The target is small ribosomal subunit protein bS6 from Dictyoglomus turgidum. The site is a face of its beta sheet plus adjoining loops, with exposed hydrophobic side chains bordered by charged ones.

Target sequence: MRKYEIMCLISPELSEEDFKTLYEGIQQDIQNLGGEVQNVDVWGKRTLAYPVKKFTEGYYVVMNFLFPQTQLPEFERRLKLREKLLRYMITLLEKEE

Starting antibody Fv: VH: QVQLQQSGPRLVRPSQTLSLTCAISGDSISNAIFFGSWIRQSPSRGLEWLGRTMLGGRSSNDYAVSVKSRITVNPDTSRNQFTLQLNSVTPEDTALYYCARGVLLYESFGVPFEYWGQGTLVTVSS VL: QSALTQPASVSGSPGQSITISCTGTSSDIGGYDAVSWYQQHPDKAPKVLLYEVSKRPSGVSSRFSGSKSGNTASLTISGLQAEDQADYHCSSMRTIRRQVFGGGTKLTVL

Modelled complex:
């Protein structure tokens, strides 16, 4: 198990409720693939400095999680199927602090 | 044009709280993701990022491990400002303190310190 | 938090190109395309030169360029001029939430 961080940019078309359902679905994928979500930091709906897929806004959420490295390809495969997840970035944290 | 103006005391006694304010002019805090950061500089340590707060919208604060037990950074959206409080200071906290505003971009991590304040030399001495 | 590693000083003659390195780890420079560079003249605040490894803000000369390979980022100054004499600082994301600076490099123009 290694420590990871993910930043998600999610379509502004979603309601606040549907945004929450989406990032909670990502948390469920982390758990189902043998991980553990340690922190969820919801940054909310924000103006983008440059458009993404013609949107000038988007929802941001950042999560810290423990995850088996061997499952990263499957996790990313599932992320890419989420049409309303516009962008994401996963990074490996070498040390907890 | 965006300008950052710092204010606060330049002399602080050991064990007291260092408090600084950074006022932003030439732009209002918007719904974009802006961060107000505090950075300090000393000959022995160079530039040292201390922490940041999200400006506008939801409160979100991030702190350097070295100071996280003593630091608070707060936005003041109504005044277009953000503040530093560093508790329990020692002579090792003597430094030139800067504020900076950064912006997050969607595809990467943006410009973390786009605009800088003028700097405030803070001396911690008995 | 560990500082990124920069050479303490570099020097060059007018008209030459020089390169300043900034080395971190797979957790910062290697893990993100989030390197930024700052120029600091004596008694002045730092000024951003580059962000996201190689992007220049408006008003920054094209003589400044940036690159990254593995865990090392580089700032290159071509056509070195006297006014380039300054301190140069690199910065990167350590995590999505945390920043780290390099130790700084003093550039002397001979």

All structures here are predicted, and each binding outcome is computed from them rather than measured. Numbering runs sequentially along each chain, and residues without a heavy-chain or light-chain label belong to the target.

Initially, CDR-H1 lies along the strand carrying Lys45 and Thr47, CDR-H2 sits by Asp41 and Trp43, CDR-H3 reaches Met7, Tyr50 and Met89, and CDR-L3 meets Glu5 and Met7. Each variant is built on the best design so far, called the reference.

The first variant changes heavy-chain asparagine 31 to aspartate, methionine 54 to glutamine and serine 108 to asparagine, plus light-chain isoleucine 96 to leucine. In that order, the originals hydrogen-bond to the Lys45 and Thr47 backbone, rest on Trp43, graze Met89, and contact Glu5 and Met7. The set is predicted to be harmful. No reliable pose emerges, so contacts cannot identify the cause.

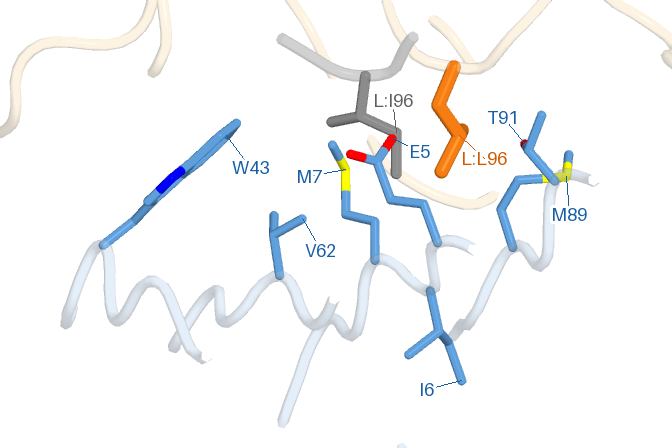
Light-chain isoleucine 96 to leucine near Glu5, Met7 and Thr91, with the old side chain gray, the new one orange and target residues blue. Only one of the repeated predictions is pictured each time, with dashes for its possible hydrogen bonds; a bond that most other predictions lack is treated as absent in the text.

Next, light-chain isoleucine 96 to leucine comes with heavy-chain alanine 32 to arginine, arginine 58 to serine and glutamate 107 to glutamine. The three heavy-chain originals respectively touch Thr47, hydrogen-bond to the Val42 backbone and skim Arg87 and Met89. This is predicted to be highly advantageous and becomes the reference. Light-chain Leu96 nestles among Glu5, Ile6, Met7, Met89 and Thr91, heavy-chain Arg32 adds Ala49, and CDR-H3 picks up Leu9 and Tyr88. Broader coverage of the sheet probably helps, though no single substitution can take the credit.

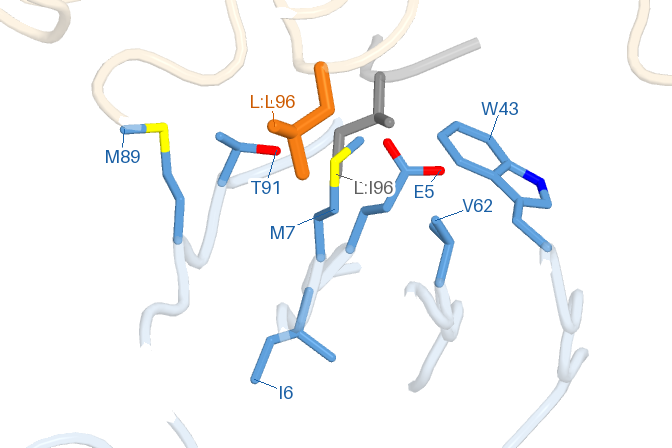
Light-chain isoleucine 96 to leucine, with Glu5, Ile6, Met7, Met89 and Thr91.

Light-chain arginine 98 to threonine alters a CDR-L3 residue with no lasting target contact. It is predicted to be very damaging, and the complex no longer models convincingly. Direct contacts do not explain this; an effect on loop shape is possible.

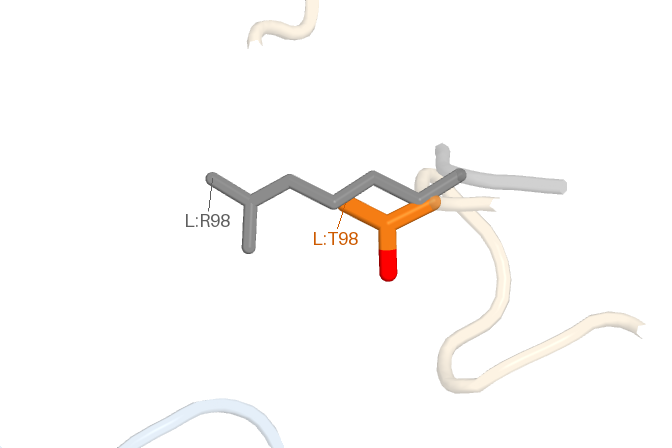
Light-chain arginine 98 to threonine, with no target residue close enough to show.

Four heavy-chain substitutions follow: isoleucine 29 to aspartate, serine 30 to threonine, arginine 32 to isoleucine and glutamine 107 to glycine. The first two originals lack stable target contacts, the arginine lies against Thr47 and Ala49, and the glutamine brushes Arg87. Together they are predicted to be severely harmful. Heavy-chain Asp29 gains a hydrogen bond to Thr47, but the pose shifts, heavy-chain Asn31 loses Lys45, and heavy-chain Phe109 leaves Met7 and Tyr60. Those losses seem to outweigh the new bond.

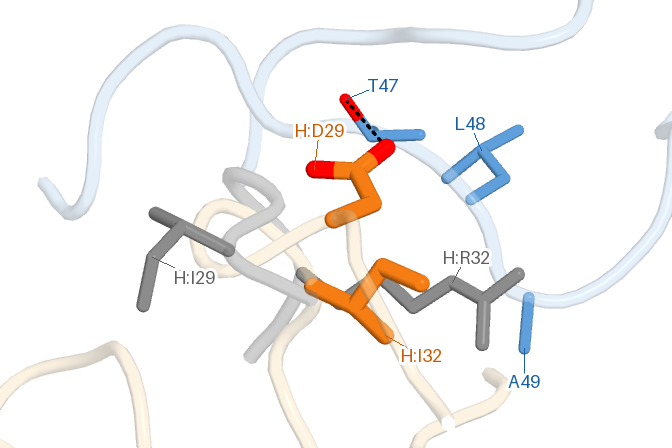
Heavy-chain arginine 32 to isoleucine and isoleucine 29 to aspartate, beside Thr47, Leu48 and Ala49.

Another variant combines heavy-chain glutamine 107 to serine with light-chain methionine 93 to leucine, threonine 95 to asparagine and leucine 96 to isoleucine. The originals respectively graze Arg87, graze Met89, contact Leu93 and cover the patch around Met7. The combination is predicted to be highly damaging. Without a dependable pose, the reason stays open.

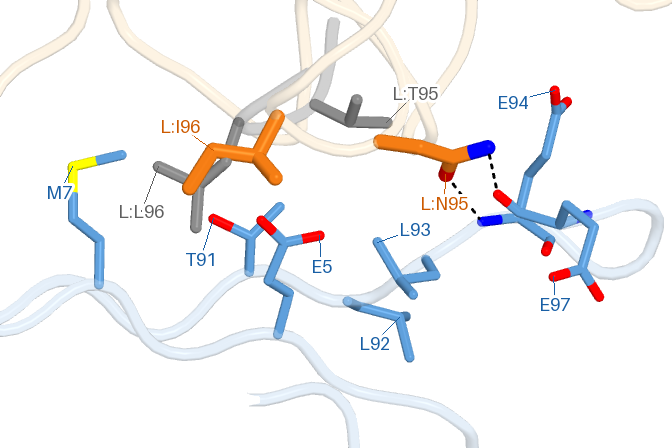
Light-chain leucine 96 to isoleucine and threonine 95 to asparagine, near Met7, Thr91 and Leu93.

Heavy-chain phenylalanine 35 to isoleucine and light-chain leucine 96 to valine change residues resting on Trp43 and the Met7 patch. The pair is predicted to be very harmful. Heavy-chain Ile35 loses the target, light-chain Val96 only skims Thr91, and CDR-H1 gives up contacts with Lys45, Arg46 and Tyr60. The smaller side chains may lack the reach to hold this pose.

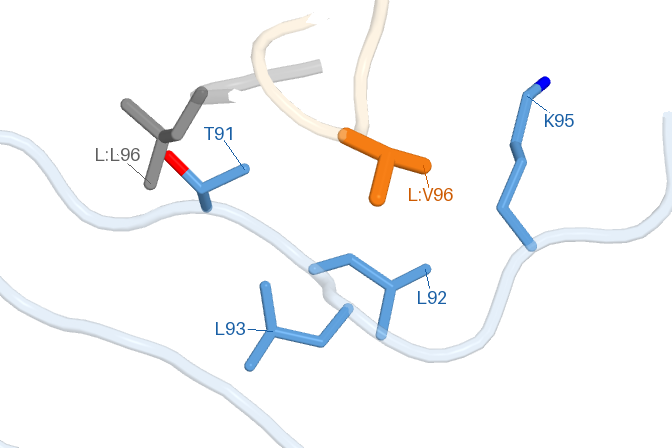
Light-chain leucine 96 to valine near Thr91, Leu92 and Leu93, with the old binder overlaid on the new pose.

In CDR-H3, heavy-chain proline 112 to valine replaces a residue that has no consistent target contact. The substitution is predicted to be helpful and is carried forward. Valine has no such contact either, so the benefit is presumably indirect, perhaps from releasing proline's constraint on the backbone.

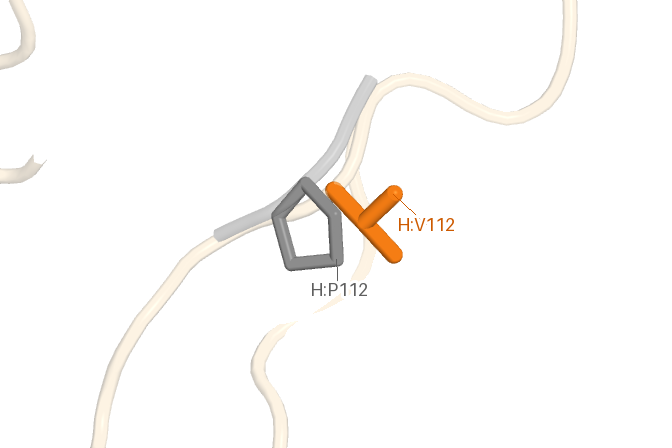
Heavy-chain proline 112 to valine, with no target residue within drawing range.

Heavy-chain methionine 54 to phenylalanine, at Trp43, is paired with light-chain leucine 96 to glutamate, at the Met7 patch. This variant is predicted to be severely damaging. The phenylalanine keeps the Trp43 contact, but the glutamate leaves the patch and sits near Glu94, while light-chain Arg97 loses its salt bridge to Asp41. Lost hydrophobic packing and repulsion between the acids are plausible causes.

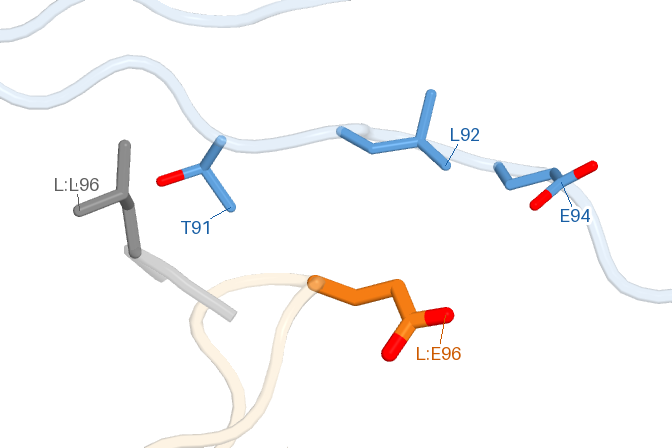
Light-chain leucine 96 to glutamate near Thr91, Leu92 and Glu94, with the old binder superimposed on the new pose.

Heavy-chain serine 59 to arginine changes a CDR-H2 position that does not engage the target. It is predicted to be harmless but brings no gain, so the reference stands. The arginine finds no steady partner either.

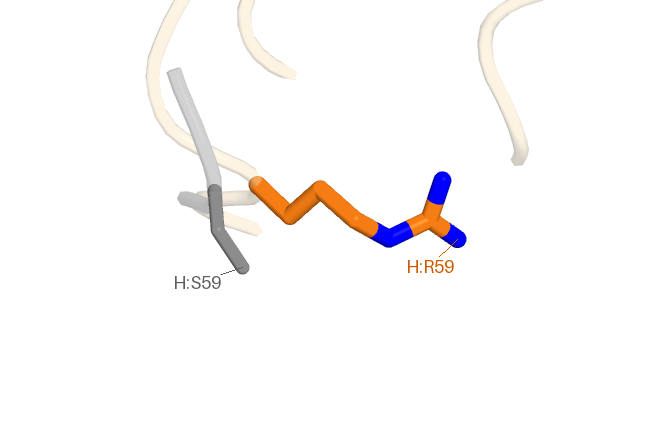
Heavy-chain serine 59 to arginine, with no target residue near enough to draw.

Heavy-chain tyrosine 106 to phenylalanine removes the hydroxyl from a CDR-H3 ring set among Leu9, Leu48, Tyr50, Val52 and Arg87. The change is predicted to be harmful. The ring keeps its other neighbours but loses Leu48, and new light-chain hydrogen bonds to Tyr50 apparently do not compensate. The hydroxyl's reach or polarity may help seat the ring.

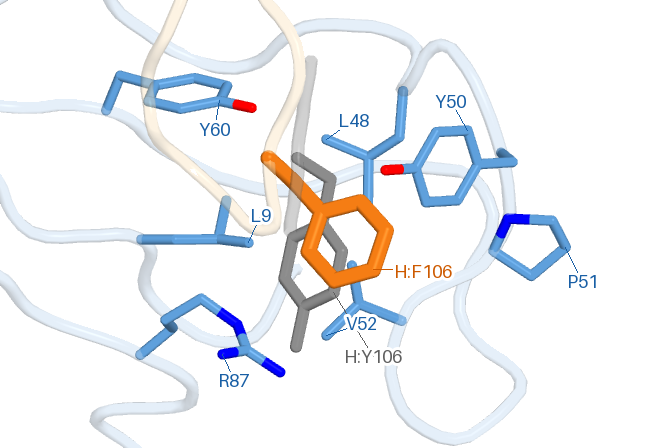
Heavy-chain tyrosine 106 to phenylalanine among Leu9, Leu48, Tyr50, Val52 and Arg87.

Light-chain threonine 95 to methionine and leucine 96 to aspartate replace the contacts with Leu93 and the Met7 patch. These are predicted to be damaging together. The methionine merely brushes Thr91 and Leu92, the aspartate lies near Glu94, and heavy-chain Phe35 and heavy-chain Leu104 come off Trp43. As with glutamate, an acid seems a poor replacement for this leucine.

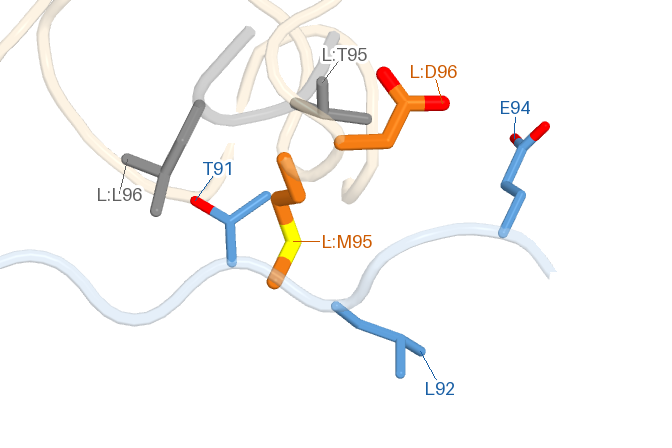
Light-chain leucine 96 to aspartate and threonine 95 to methionine near Thr91, Leu92 and Glu94, with the old binder overlaid on the new pose.

On its own, light-chain leucine 96 to isoleucine moves the branch point of the side chain on the Met7 patch. It is predicted to be tolerated, with no clear change, and leucine stays. Isoleucine loses Met89 but retains Glu5, Ile6, Met7 and Thr91, suggesting that either isomer fills the space adequately.

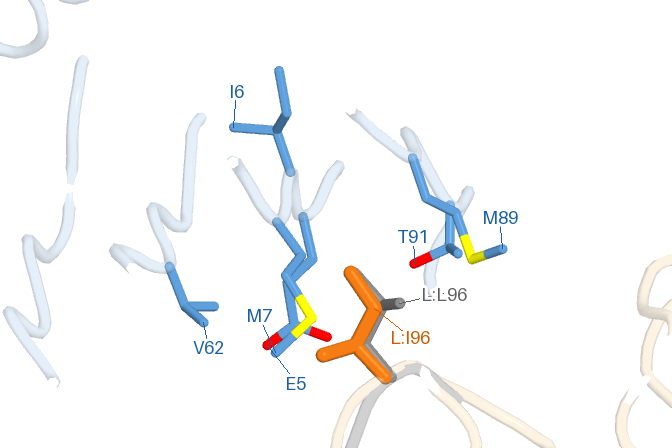
Light-chain leucine 96 to isoleucine, with Glu5, Ile6, Met7, Val62, Met89 and Thr91.

Light-chain leucine 96 to isoleucine then returns alongside heavy-chain arginine 32 to valine, serine 58 to lysine and glutamine 107 to glutamate. The arginine contacts Thr47 and Ala49, the serine skims Val42, Trp43 and Arg46, and the glutamine's backbone hydrogen-bonds to Arg87. The group is predicted to be harmless, without displacing the reference. Valine and glutamate preserve those contacts, lysine forms a salt bridge with Asp41, and heavy-chain Tyr106 loses Arg87. Heavy-chain position 32 therefore appears not to require a charge.

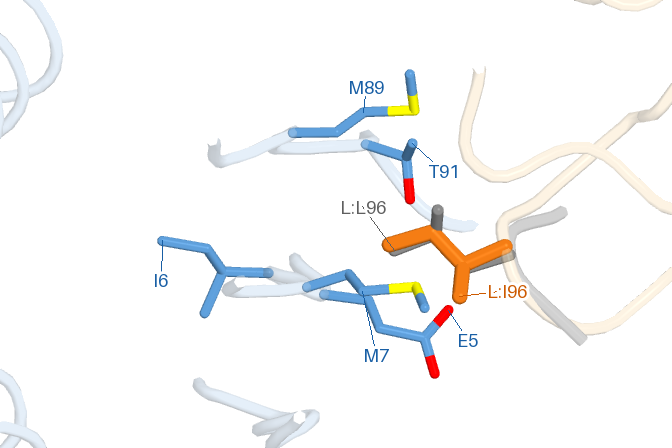
Light-chain leucine 96 to isoleucine beside Glu5, Met7, Met89 and Thr91.

Heavy-chain serine 59 to glutamine, leucine 105 to arginine and tyrosine 106 to tryptophan accompany light-chain tyrosine 32 to valine. Beforehand, these respectively lack a partner, graze Ala49, sit between Leu9 and the Tyr50 loop, and cover Met89 and Thr91. All four together are predicted to be tolerated, and the reference is unchanged. The arginine leans on Tyr50, while tryptophan keeps the old ring's contacts and hydrogen-bonds to the Tyr50 backbone. These gains may offset light-chain Val32 losing touch with the target.

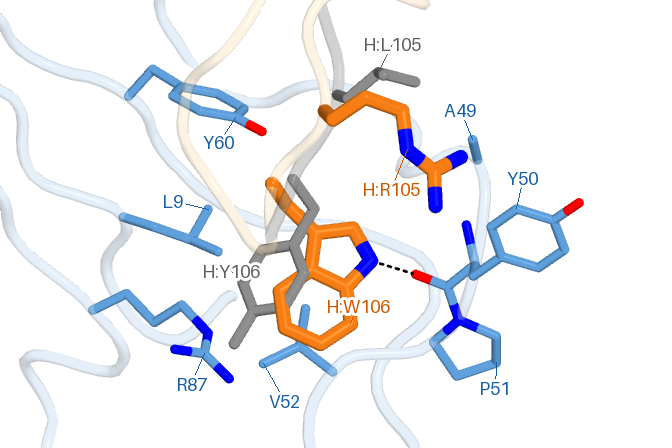
Heavy-chain tyrosine 106 to tryptophan and leucine 105 to arginine, near Leu9, Tyr50, Val52 and Arg87.

The next variant has heavy-chain asparagine 31 to threonine, serine 59 to lysine and leucine 104 to valine, plus light-chain tyrosine 32 to threonine. The asparagine holds Lys45 through Thr47, the serine is unengaged, the leucine rests on Trp43 and Tyr60, and the tyrosine covers Met89 and Thr91. This set is predicted to be very harmful. Heavy-chain Thr31 bonds only to Thr47, heavy-chain Val104 hardly reaches the aromatic rings, and light-chain Thr32 makes no lasting contact. Thinning several contacts at once is the likely cost.

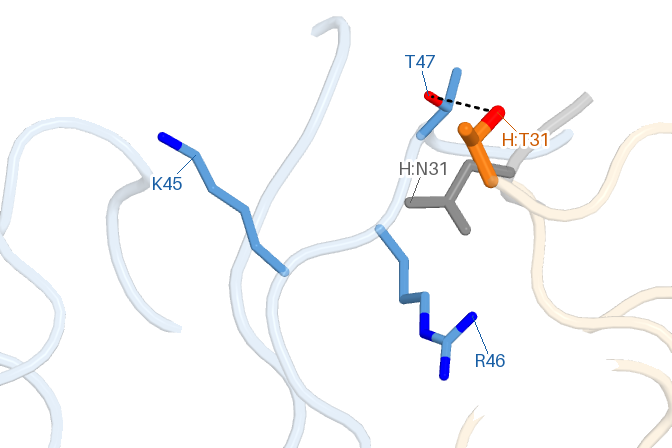
Heavy-chain asparagine 31 to threonine beside Lys45, Arg46 and Thr47.

Heavy-chain serine 60 to arginine comes with light-chain arginine 98 to threonine. The serine lightly touches Asp41 and Trp43, and the old arginine has no stable target partner. The pair is predicted to be advantageous, and both enter the reference. Heavy-chain Arg60 lies on Trp43 and forms a salt bridge with Glu5, a natural fit for a long, positive side chain. Heavy-chain Tyr106 gains a hydrogen bond to the Val52 backbone, although other Trp43 contacts are lost. The new arginine may drive the gain, but it is never tested alone, and the threonine's effect may depend on context.

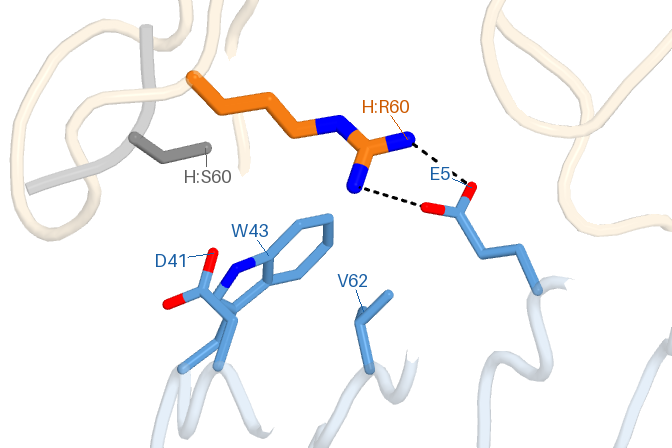
Heavy-chain serine 60 to arginine, with Glu5, Asp41, Trp43 and Val62.

Heavy-chain isoleucine 33 to glutamate and serine 58 to threonine join light-chain tyrosine 32 to phenylalanine and arginine 97 to leucine. The isoleucine sits among Trp43, Arg46 and Tyr60, the serine hydrogen-bonds to Asp41, the tyrosine covers Met89 and Thr91, and the arginine pairs with Glu5. The result is predicted to be highly damaging. Phenylalanine preserves its contacts, but glutamate moves to Thr47 through Ala49, threonine loses the hydrogen bond, and leucine trades the salt bridge for Trp43. Putting charge in an aromatic niche while removing polar pairings probably contributes.

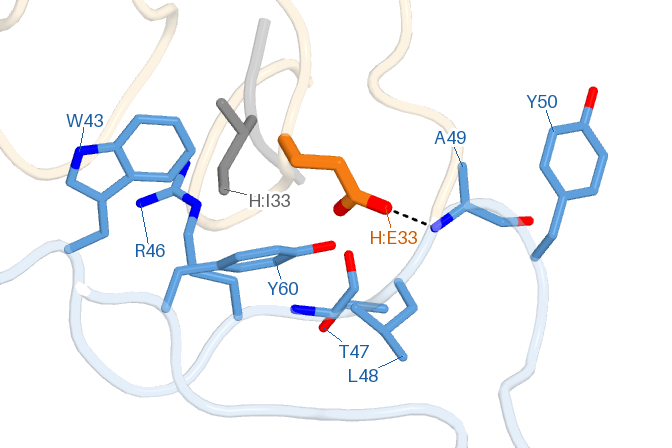
Heavy-chain isoleucine 33 to glutamate near Trp43, Arg46, Thr47, Ala49 and Tyr60.

Heavy-chain serine 58 to arginine restores the starting residue at a position now hydrogen-bonded to Asp41. It is predicted to be tolerated, about level with the reference, so serine remains. Arginine forms a salt bridge with Asp41, bonds to the Val42 backbone and touches Trp43. The cost of ordering and desolvating it may cancel those gains.

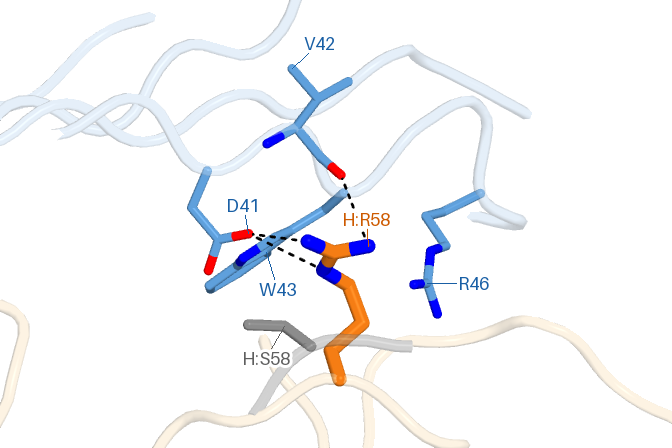
Heavy-chain serine 58 to arginine beside Asp41, Val42, Trp43 and Arg46.

The best design overall is: VH: QVQLQQSGPRLVRPSQTLSLTCAISGDSISNRIFFGSWIRQSPSRGLEWLGRTMLGGSSRNDYAVSVKSRITVNPDTSRNQFTLQLNSVTPEDTALYYCARGVLLYQSFGVVFEYWGQGTLVTVSS VL: QSALTQPASVSGSPGQSITISCTGTSSDIGGYDAVSWYQQHPDKAPKVLLYEVSKRPSGVSSRFSGSKSGNTASLTISGLQAEDQADYHCSSMRTLRTQVFGGGTKLTVL

It carries heavy-chain Arg32, Ser58, Arg60, Gln107 and Val112, with light-chain Leu96 and Thr98. Its interface is confidently modelled, and its predicted binding is far better than that of the starting design.

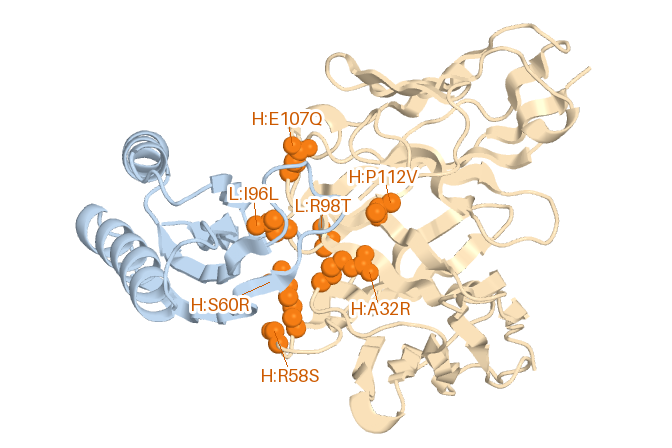
The final complex, with the target pale blue, the binder pale orange and side chains that differ from the start as orange spheres.

For this target, the predictions favor broad hydrophobic coverage of the sheet. That means leucine or isoleucine at light-chain 96 on the Met7 patch, heavy-chain Phe109 across Met7, Leu9 and Met89, and heavy-chain Ile33 and Leu104 against the target's Tyr60. Heavy-chain 106 appears to prefer an aromatic ring that can also donate a hydrogen bond to the Tyr50 loop.

Around that core, they favor heavy-chain Asn31 bonding to Lys45 and Thr47, and arginines at heavy-chain 60 and light-chain 97 facing Glu5. Heavy-chain 58 and 59 allow some variety. They disfavor phenylalanine at heavy-chain 106 and, on evidence from combined substitutions only, acids or valine at light-chain 96, glutamate at heavy-chain 33, and shrinking several contacting side chains together.